Tuning a minibinder against a Brevundimonas baseplate assembly protein

The target is a baseplate assembly protein from Brevundimonas, possibly a single domain of it. Its binding site combines helices with neighbouring loops and a stretch of strand.

Target sequence: MTGALDLSKLPPPAAVETLSFDAIVGALKADLIVRLPPMEAVLSYSSEPTVKLGEAFSYRELLLRDRINQGYKAATLAFSVGPDLDIAAANLAVQRLDAEEDEDFRSRAVMAPDGWSTAGPRRAYEFHARSASPLVAGVSVSSPSPGVVRVVILSDAPDGVADADLLATVLAALNDDEVRPFDQVEVVSAGVSTFNVRARLKIPSGPDAGPVEEAAQKAVRAYAAKRRKLNTGVVHNAITAALMQPGVEDVEVLEPMADIPAIPDTAPVLALVELEIEQL

Starting binder, 93 residues: HSFIEDMTDEELEEILESVVEEIMEKGLDPEEALIQLAAALGLSDSESARRLLRVFSEMLEEARREGNKEKAHIIAELIILLEDIMDEYEELN

A model of the two together, with the target as the first chain:
């Protein structure tokens, strides 16, 4: 039993078909020609009533095959969304937490077998800590001394800091009889390396700068959200790279001027993004 | 075995410049080119990935000073992709 599977890297299942209307129409025409060979001459005319009828049936077949694909995806943990994801996770005895987004829920559901296993107690603690509250954004488990388990919590709060209520909630979940009750459990908030992004975007004259600035704002915030993980740093030139969206001629990053180091049990947390537009 | 340990920064920069030029000239997929480069260099840990990041960062700054916008955008994409690879090495330990 493995808990390290990353579902985002799985290829689509072979049973999910790539659909092509033209391929379906072609197959229908080929079958008609086999069954009634004189039709070959007729089927080359797109205005022919028989071709129009075949296209109508081919479109309905496309819809049916798409419905089959949707049904298959809805049944899998890797590809389901919303209520279908709820059902797929229920097969693992995992329920969606209040306001839990699909990707956080999917990640936690993948860990459920580790919560049942004796093979990896660290993964079991992580599963139960994440299951205690949707506010748990990250978990690090270590053993600072024999018989002691330290659980570090990165909060989903804007500043990344787990408050006393969250820490107490996680501690209560980890002290349940169904988790490993013989260990002494410590639950603490993660360290936070707070940083800002201040940059000047050089954008060519002519196009409206508004959509380009909006794309750069979104991209740097998405990049920072990706880097918001325990034991992770930020390379400052990666911020430059994230801001170099289509339509951006050049980027001058004013802050941060140096890398944000990876620190144990600490996550980088973006506080402020200020982009200044310079039209060339 | 990692060949990157046996290389000087100058040798490494020449290889990285050649890869960037091939991407530009032949329209290669930057992600596939980077994966092949990592395999050829025997890239296997986050420290080696940081070394590549540093050299790409210097190349990005130079491309920007030269006004070579196409080169700068390609190097920018490679930096982000390499950071993802570095994260994968840290997760695998």
């Amino acid at each position: 039993m493995t808990g390290a599977l990353d579902l985002s890297k799985l290829p689509p299942p072979a049973a999910v078909e790539t659909l092509s209307f033209d391929a379906i129409v072609g197959a229908l025409k080929a079958d008609l020609i086999v069954r009634l060979p004189p039709m070959e001459a007729v089927l080359s005319y797109s205005s022919e009533p028989t071709v129009k009828l075949g296209e109508a049936f081919s479109y309905r077949e496309l819809l049916l095959r798409d419905r089959i694909n949707q049904g298959y995806k809805a049944a899998t943990l890797a590809f389901s969304v919303g209520p279908d994801l709820d059902i797929a996770a229920a097969n693992l005895a995992v329920q969606r937490l209040d306001a839990e987004e699909d990707e956080d829920f999917r990640s936690r559901a993948v860990m459920a077998p580790d919560g049942w296993s004796t093979a990896g107690p660290r993964r079991a603690y992580e599963f139960h800590a994440r299951s205690a509250s949707p506010l748990v954004a990250g978990v690090s488990v270590s053993s600072p001394s024999p018989g002691v388990v330290r659980v570090v919590i990165l909060s989903d709060a804007p500043d990344g800091v787990a408050d006393a209520d969250l820490l107490a909630t996680v501690l209560a979940a980890l002290n349940d009889d169904e988790v490993r009750p013989f260990d002494q459990v410590e639950v603490v908030s993660a360290g936070v390396s707070t940083f800002n992004v201040r940059a000047r975007l050089k954008i060519p004259s002519g196009p409206d700068a508004g959509p380009v600035e909006e794309a750069a704002q979104k991209a740097v915030r998405a990049y920072a959200a990706k880097r918001r993980k325990l034991n992770t740093g930020v390379v400052h030139n990666a911020i430059t790279a994230a801001l170099m969206q289509p339509g951006v001629e050049d980027v001058e990053v004013l802050e941060p001027m140096a890398d944000i180091p990876a620190i144990p049990d600490t996550a980088p947390v973006l506080a402020l993004v200020e982009l200044e537009i310079e039209q060339l | 075995h990692s060949f990157i340990e046996d290389m000087t920064d100058e040798e490494l920069e020449e290889i990285l410049e050649s890869v960037v030029e091939e991407i530009m000239e032949k329209g290669l997929d930057p992600e596939e080119a980077l994966i092949q480069l990592a395999a050829a260099l025997g890239l296997s840990d986050s420290e080696s990935a940081r070394r590549l990041l540093r050299v790409f960062s210097e190349m990005l700054e130079e491309a920007r000073r030269e006004g070579n916008k196409e080169k700068a955008h390609i190097i920018a994409e490679l930096i982000i992709l390499l950071e993802d690879i570095m994260d994968e090495y840290e997760e695998l330990n």

At the site, target residues A238, A241, A242 and M244 form a nonpolar patch near the polar Y223 and N237. Basic K226, R227 and K229 make up one flank, and acidic E249 and D250 the other. The binder meets this surface with helices 3 and 4.

All structures and binding effects here are computed, and however plausible, none has been measured. Each variant is made from and compared with the reference, the best design so far.

Problem: What happens when E83D shortens an acidic side chain on binder helix 4?

Solution: Predicted affinity is far higher, and this variant becomes the reference. The glutamate hydrogen-bonds to target Y223 and the V235 backbone and forms a salt bridge with R227, whereas the aspartate only rests against Y223. Elsewhere, binder E90 pairs with target R227, binder I79 reaches target A241, and binder H73 hydrogen-bonds to the target Q245 backbone, although binder E61 loses its bond to target N237. The shorter side chain may let the whole helix settle more favorably.

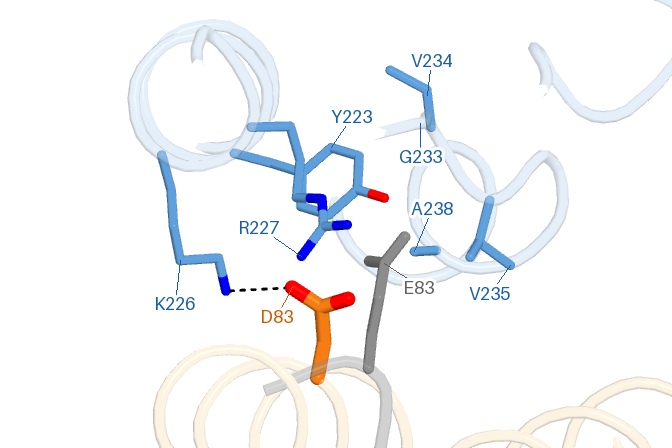
E83D near target Y223, R227 and V235, with the old side chain gray, the new one orange and target residues blue. In every panel, a dashed line is a polar contact in that particular model; the text follows the consensus of the predictions, so the two can differ.

Problem: How does E61L, on binder helix 3, fare?

Solution: It ranks worse and is dropped. The glutamate only grazes target N237, but leucine has no lasting target contact at all. Since leucine's side chain cannot hydrogen-bond to an amide, this position probably prefers a polar group.

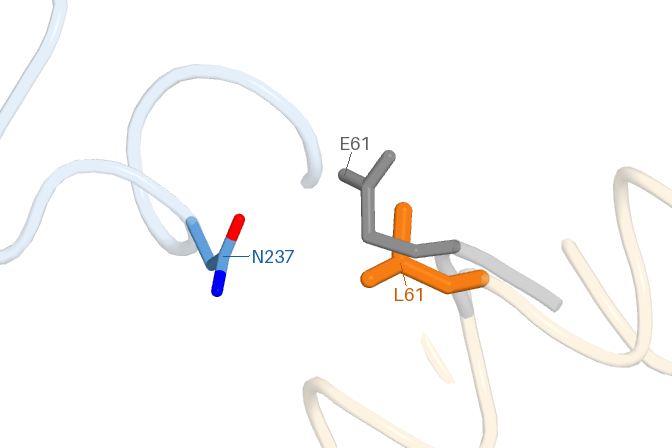
E61L beside target N237.

Problem: What follows from combining K69S, M86S, D87E and E90S on binder helix 4?

Solution: Predicted affinity is about the same, so the reference stays. The serines give up salt bridges from binder K69 to target E249 and from binder E90 to target R227, plus binder M86's faint contact with that arginine. Binder E87 keeps a bridge to target R227 but loses K226 and K229. These charge pairs may add little net benefit, though the mutations could mask one another.

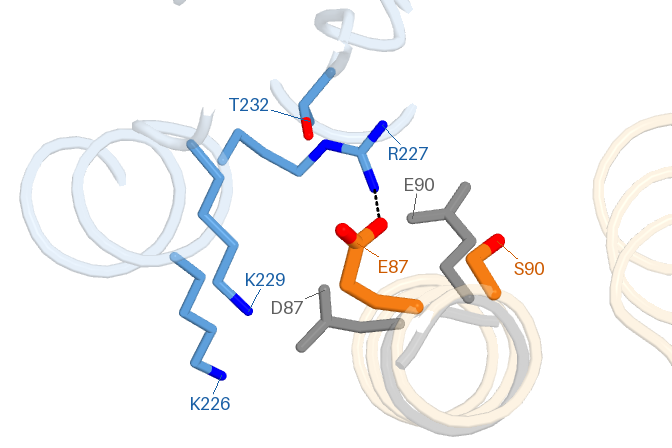
D87E and E90S near target K226, R227 and K229.

Problem: Does Q36N, on binder helix 2, make a difference?

Solution: The ranking hardly moves, and the mutation is not kept. Neither amide makes a persistent contact with the target.

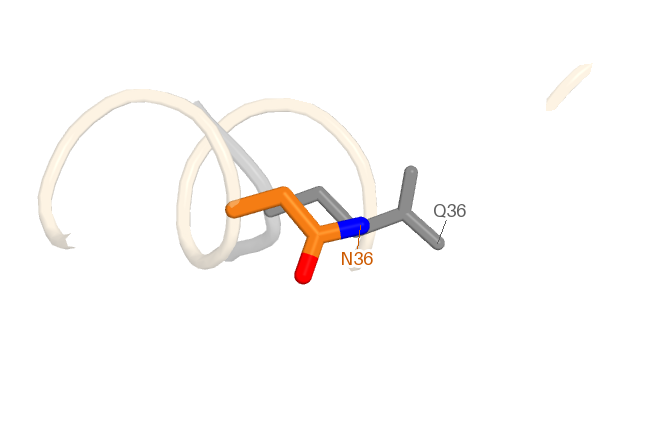
Q36N, with no target residue close enough to draw.

Problem: What does an aromatic ring do on binder helix 3, through L60F?

Solution: It is predicted to strengthen binding and joins the reference. Leucine merely brushes target N237, T240 and A241, while phenylalanine lies against T240, A241 and M244. The pose shifts, and binder E61 regains its hydrogen bond to target N237. The ring likely covers nonpolar surface that leucine can scarcely reach.

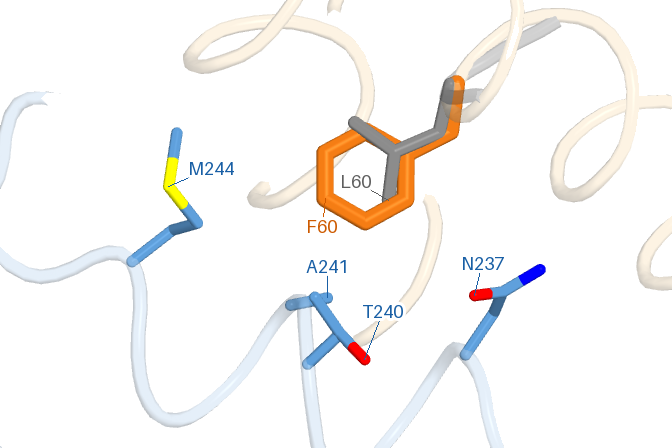
L60F near target T240, A241 and M244, with the old binder laid onto the new pose.

Problem: How does the binder respond to A40D and L41M on helix 2, together with A76H and D87E on helix 4?

Solution: This variant ranks far worse and is discarded. It cannot be placed reliably on the target, so its contacts are unknown. In the reference, binder A76 sits against target A241, binder D87 pairs with target K229, and binder A40 and L41 lie outside the interface. Histidine might crowd the close fit between alanines, or the helix 2 mutations might disturb the fold, but no single cause is isolated.

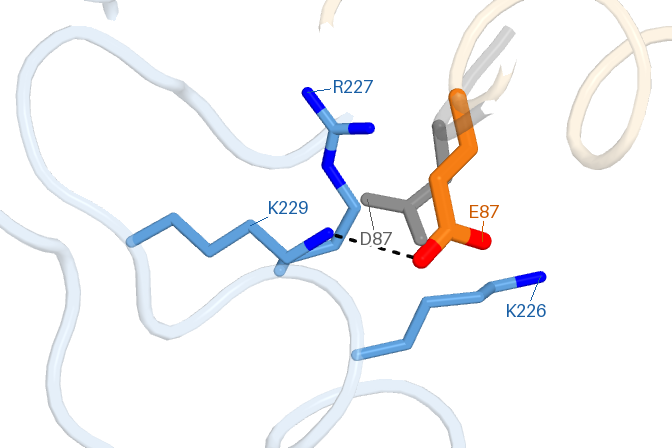
D87E near target K226, R227 and K229.

Problem: What comes of reversing a charge on binder helix 4 with E77R?

Solution: Predicted binding is essentially unchanged, and the reference stands. The pose shifts, yet neither glutamate nor arginine steadily engages the target.

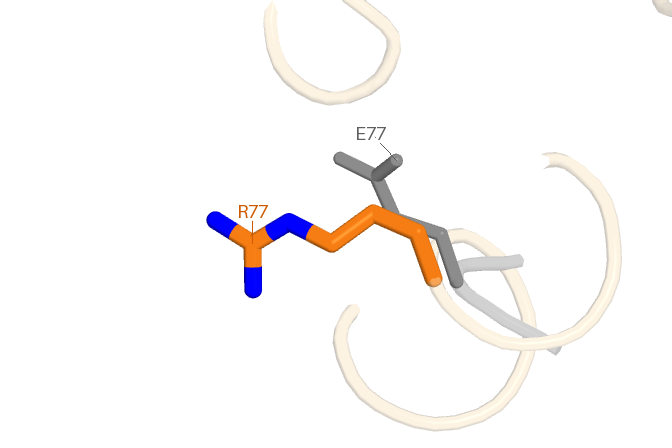
E77R, with no target residue within drawing distance.

Problem: How does E61D, a shorter acid on binder helix 3, compare?

Solution: Predicted affinity is higher, and the mutation is carried forward. Aspartate keeps the hydrogen bond to target N237 without glutamate's additional packing there, and the pose shifts. Taken with E61L, this suggests that the position favors a hydrogen-bonding group, perhaps best on a short side chain with less flexibility to lose.

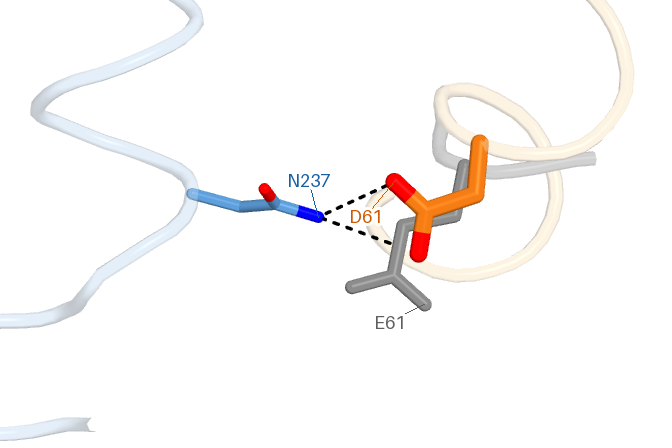
E61D beside target N237.

Problem: What does E77R do now that the binder carries D61?

Solution: It ranks level with the reference and is left out. Position 77 still finds no stable partner on the target with either charge.

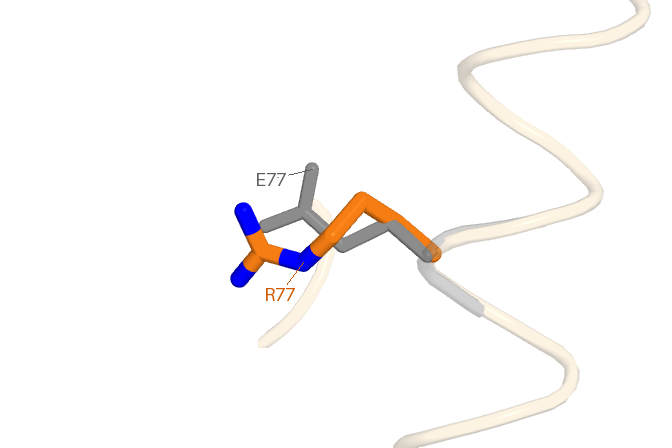
E77R, with no target residue near enough to show.

Problem: Does trimming binder helix 4 with I74V matter?

Solution: Predicted affinity is similar, so isoleucine stays. Although it neighbours binder H73, position 74 holds no steady target contact with either side chain.

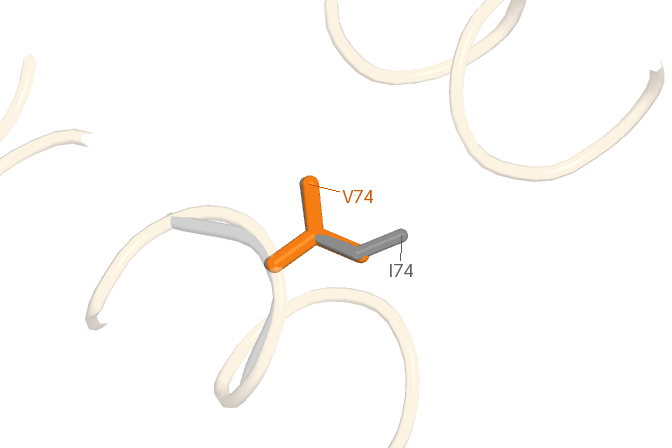
I74V, with no target residue in drawing range.

Problem: What is the joint effect of E21R on binder helix 1 and K69V, E77R and D87L on helix 4?

Solution: The set is predicted to strengthen binding, and all of it enters the reference. Binder V69 still touches target E249, without lysine's salt bridge. Binder L87 trades bridges to target R227 and K229 for packing against K226, R227 and K229, whose long side chains offer hydrocarbon as well as charge. Binder D83 gains hydrogen bonds to target Y223 and, through its own backbone, R227, and binder E91 now leans on target K229.

Binder positions 21 and 77 remain out of contact, and E77R alone was neutral. The leucine's packing is a plausible explanation, but the credit belongs to the set.

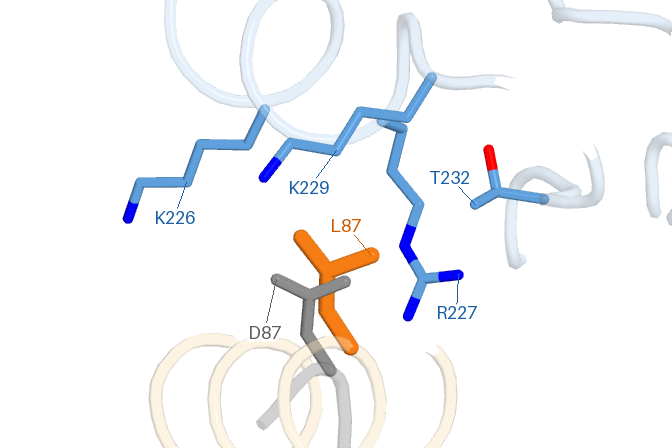
D87L near target K226, R227 and K229.

Problem: What results when M86D adds an acid to binder helix 4?

Solution: The variant ranks about the same and is not adopted. Methionine skims target R227 and V235, whereas aspartate forms a salt bridge with R227. Meanwhile binder L53 loses contact with target V235, which may offset any gain.

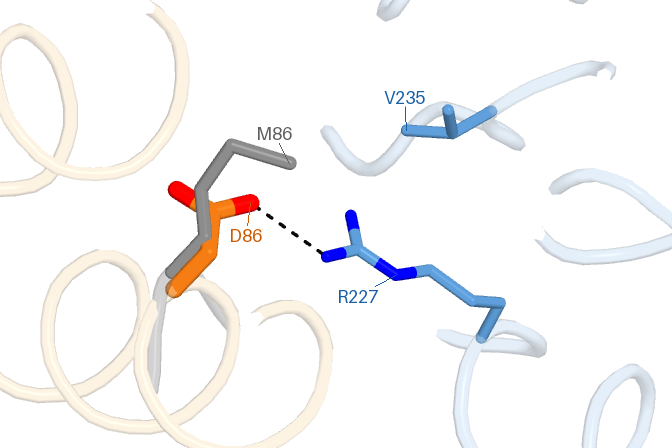
M86D near target R227 and V235.

Problem: How do S18K on binder helix 1, N68E in a loop, and I80V and M86V on helix 4 perform together?

Solution: They leave predicted affinity much as it was, and the reference is retained. Binder positions 18 and 68 stay off the interface. Binder V80 keeps target A241 and A242 but loses A238, binder V86 only grazes target R227, and binder D83 loses its backbone hydrogen bond to that arginine. The smaller side chains appear tolerated in this combination.

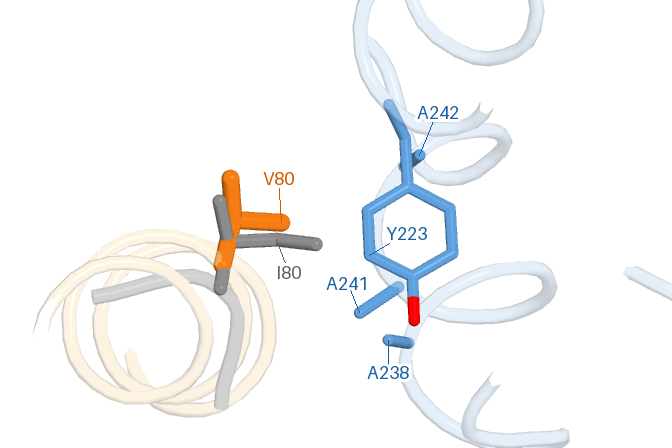
I80V near target A238, A241 and A242.

Problem: What is the effect of E91L, near the end of binder helix 4?

Solution: No clear change in binding is predicted, and glutamate stays. Leucine still lies against target K229 but cannot form the salt bridge, and binder L87 loses its contact with that lysine. The contacts do not explain why these losses cost so little.

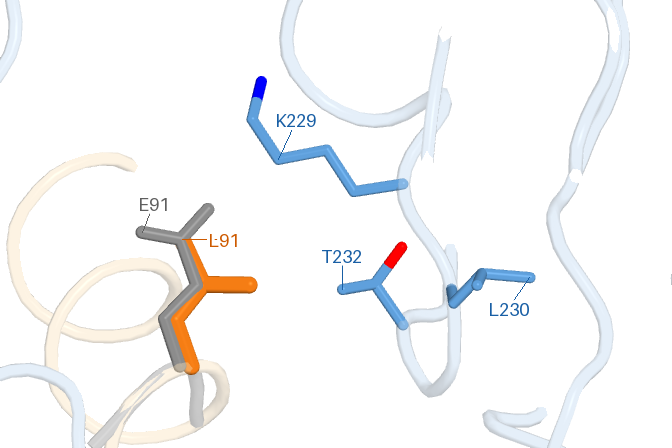
E91L near target K229, L230 and T232, with the old binder laid onto the new pose.

The best design overall carries E21R, L60F, E61D, K69V, E77R, E83D and D87L. It ranks far better than the start, and its interface is predicted with confidence.

Final sequence: HSFIEDMTDEELEEILESVVREIMEKGLDPEEALIQLAAALGLSDSESARRLLRVFSEMFDEARREGNVEKAHIIARLIILLDDIMLEYEELN

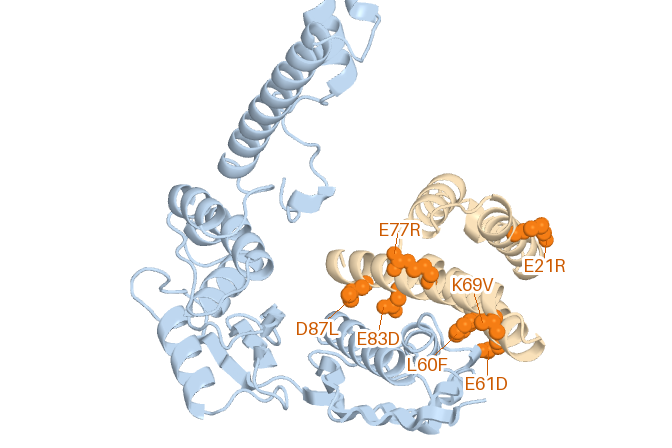
The final complex, with the target pale blue, the binder pale orange and side chains that differ from the start as orange spheres.

For this target, the predictions favor a nonpolar centre. Binder F60 supplies a large ring over target T240, A241 and M244, while binder A76, I79 and I80 cover the target's alanines. Beside this centre they favor short acids, with binder D61 at target N237 and binder D83 at target Y223 and R227. Aspartate outranks glutamate at both positions.

On the acidic flank, binder R64 pairs with target D250, and binder H73 hydrogen-bonds to nearby target backbone, though neither is tested by mutation. On the basic flank, the favored arrangement places binder L87 along the target's lysine and arginine side chains, with binder D84, E90 and E91 supplying salt bridges. The support for that leucine comes only from a combined variant.

The predictions argue against leucine at binder position 61 and, less certainly, against bulk at 76 or changes at 40 and 41. They show little gain from an extra peripheral salt bridge or from single mutations away from the interface.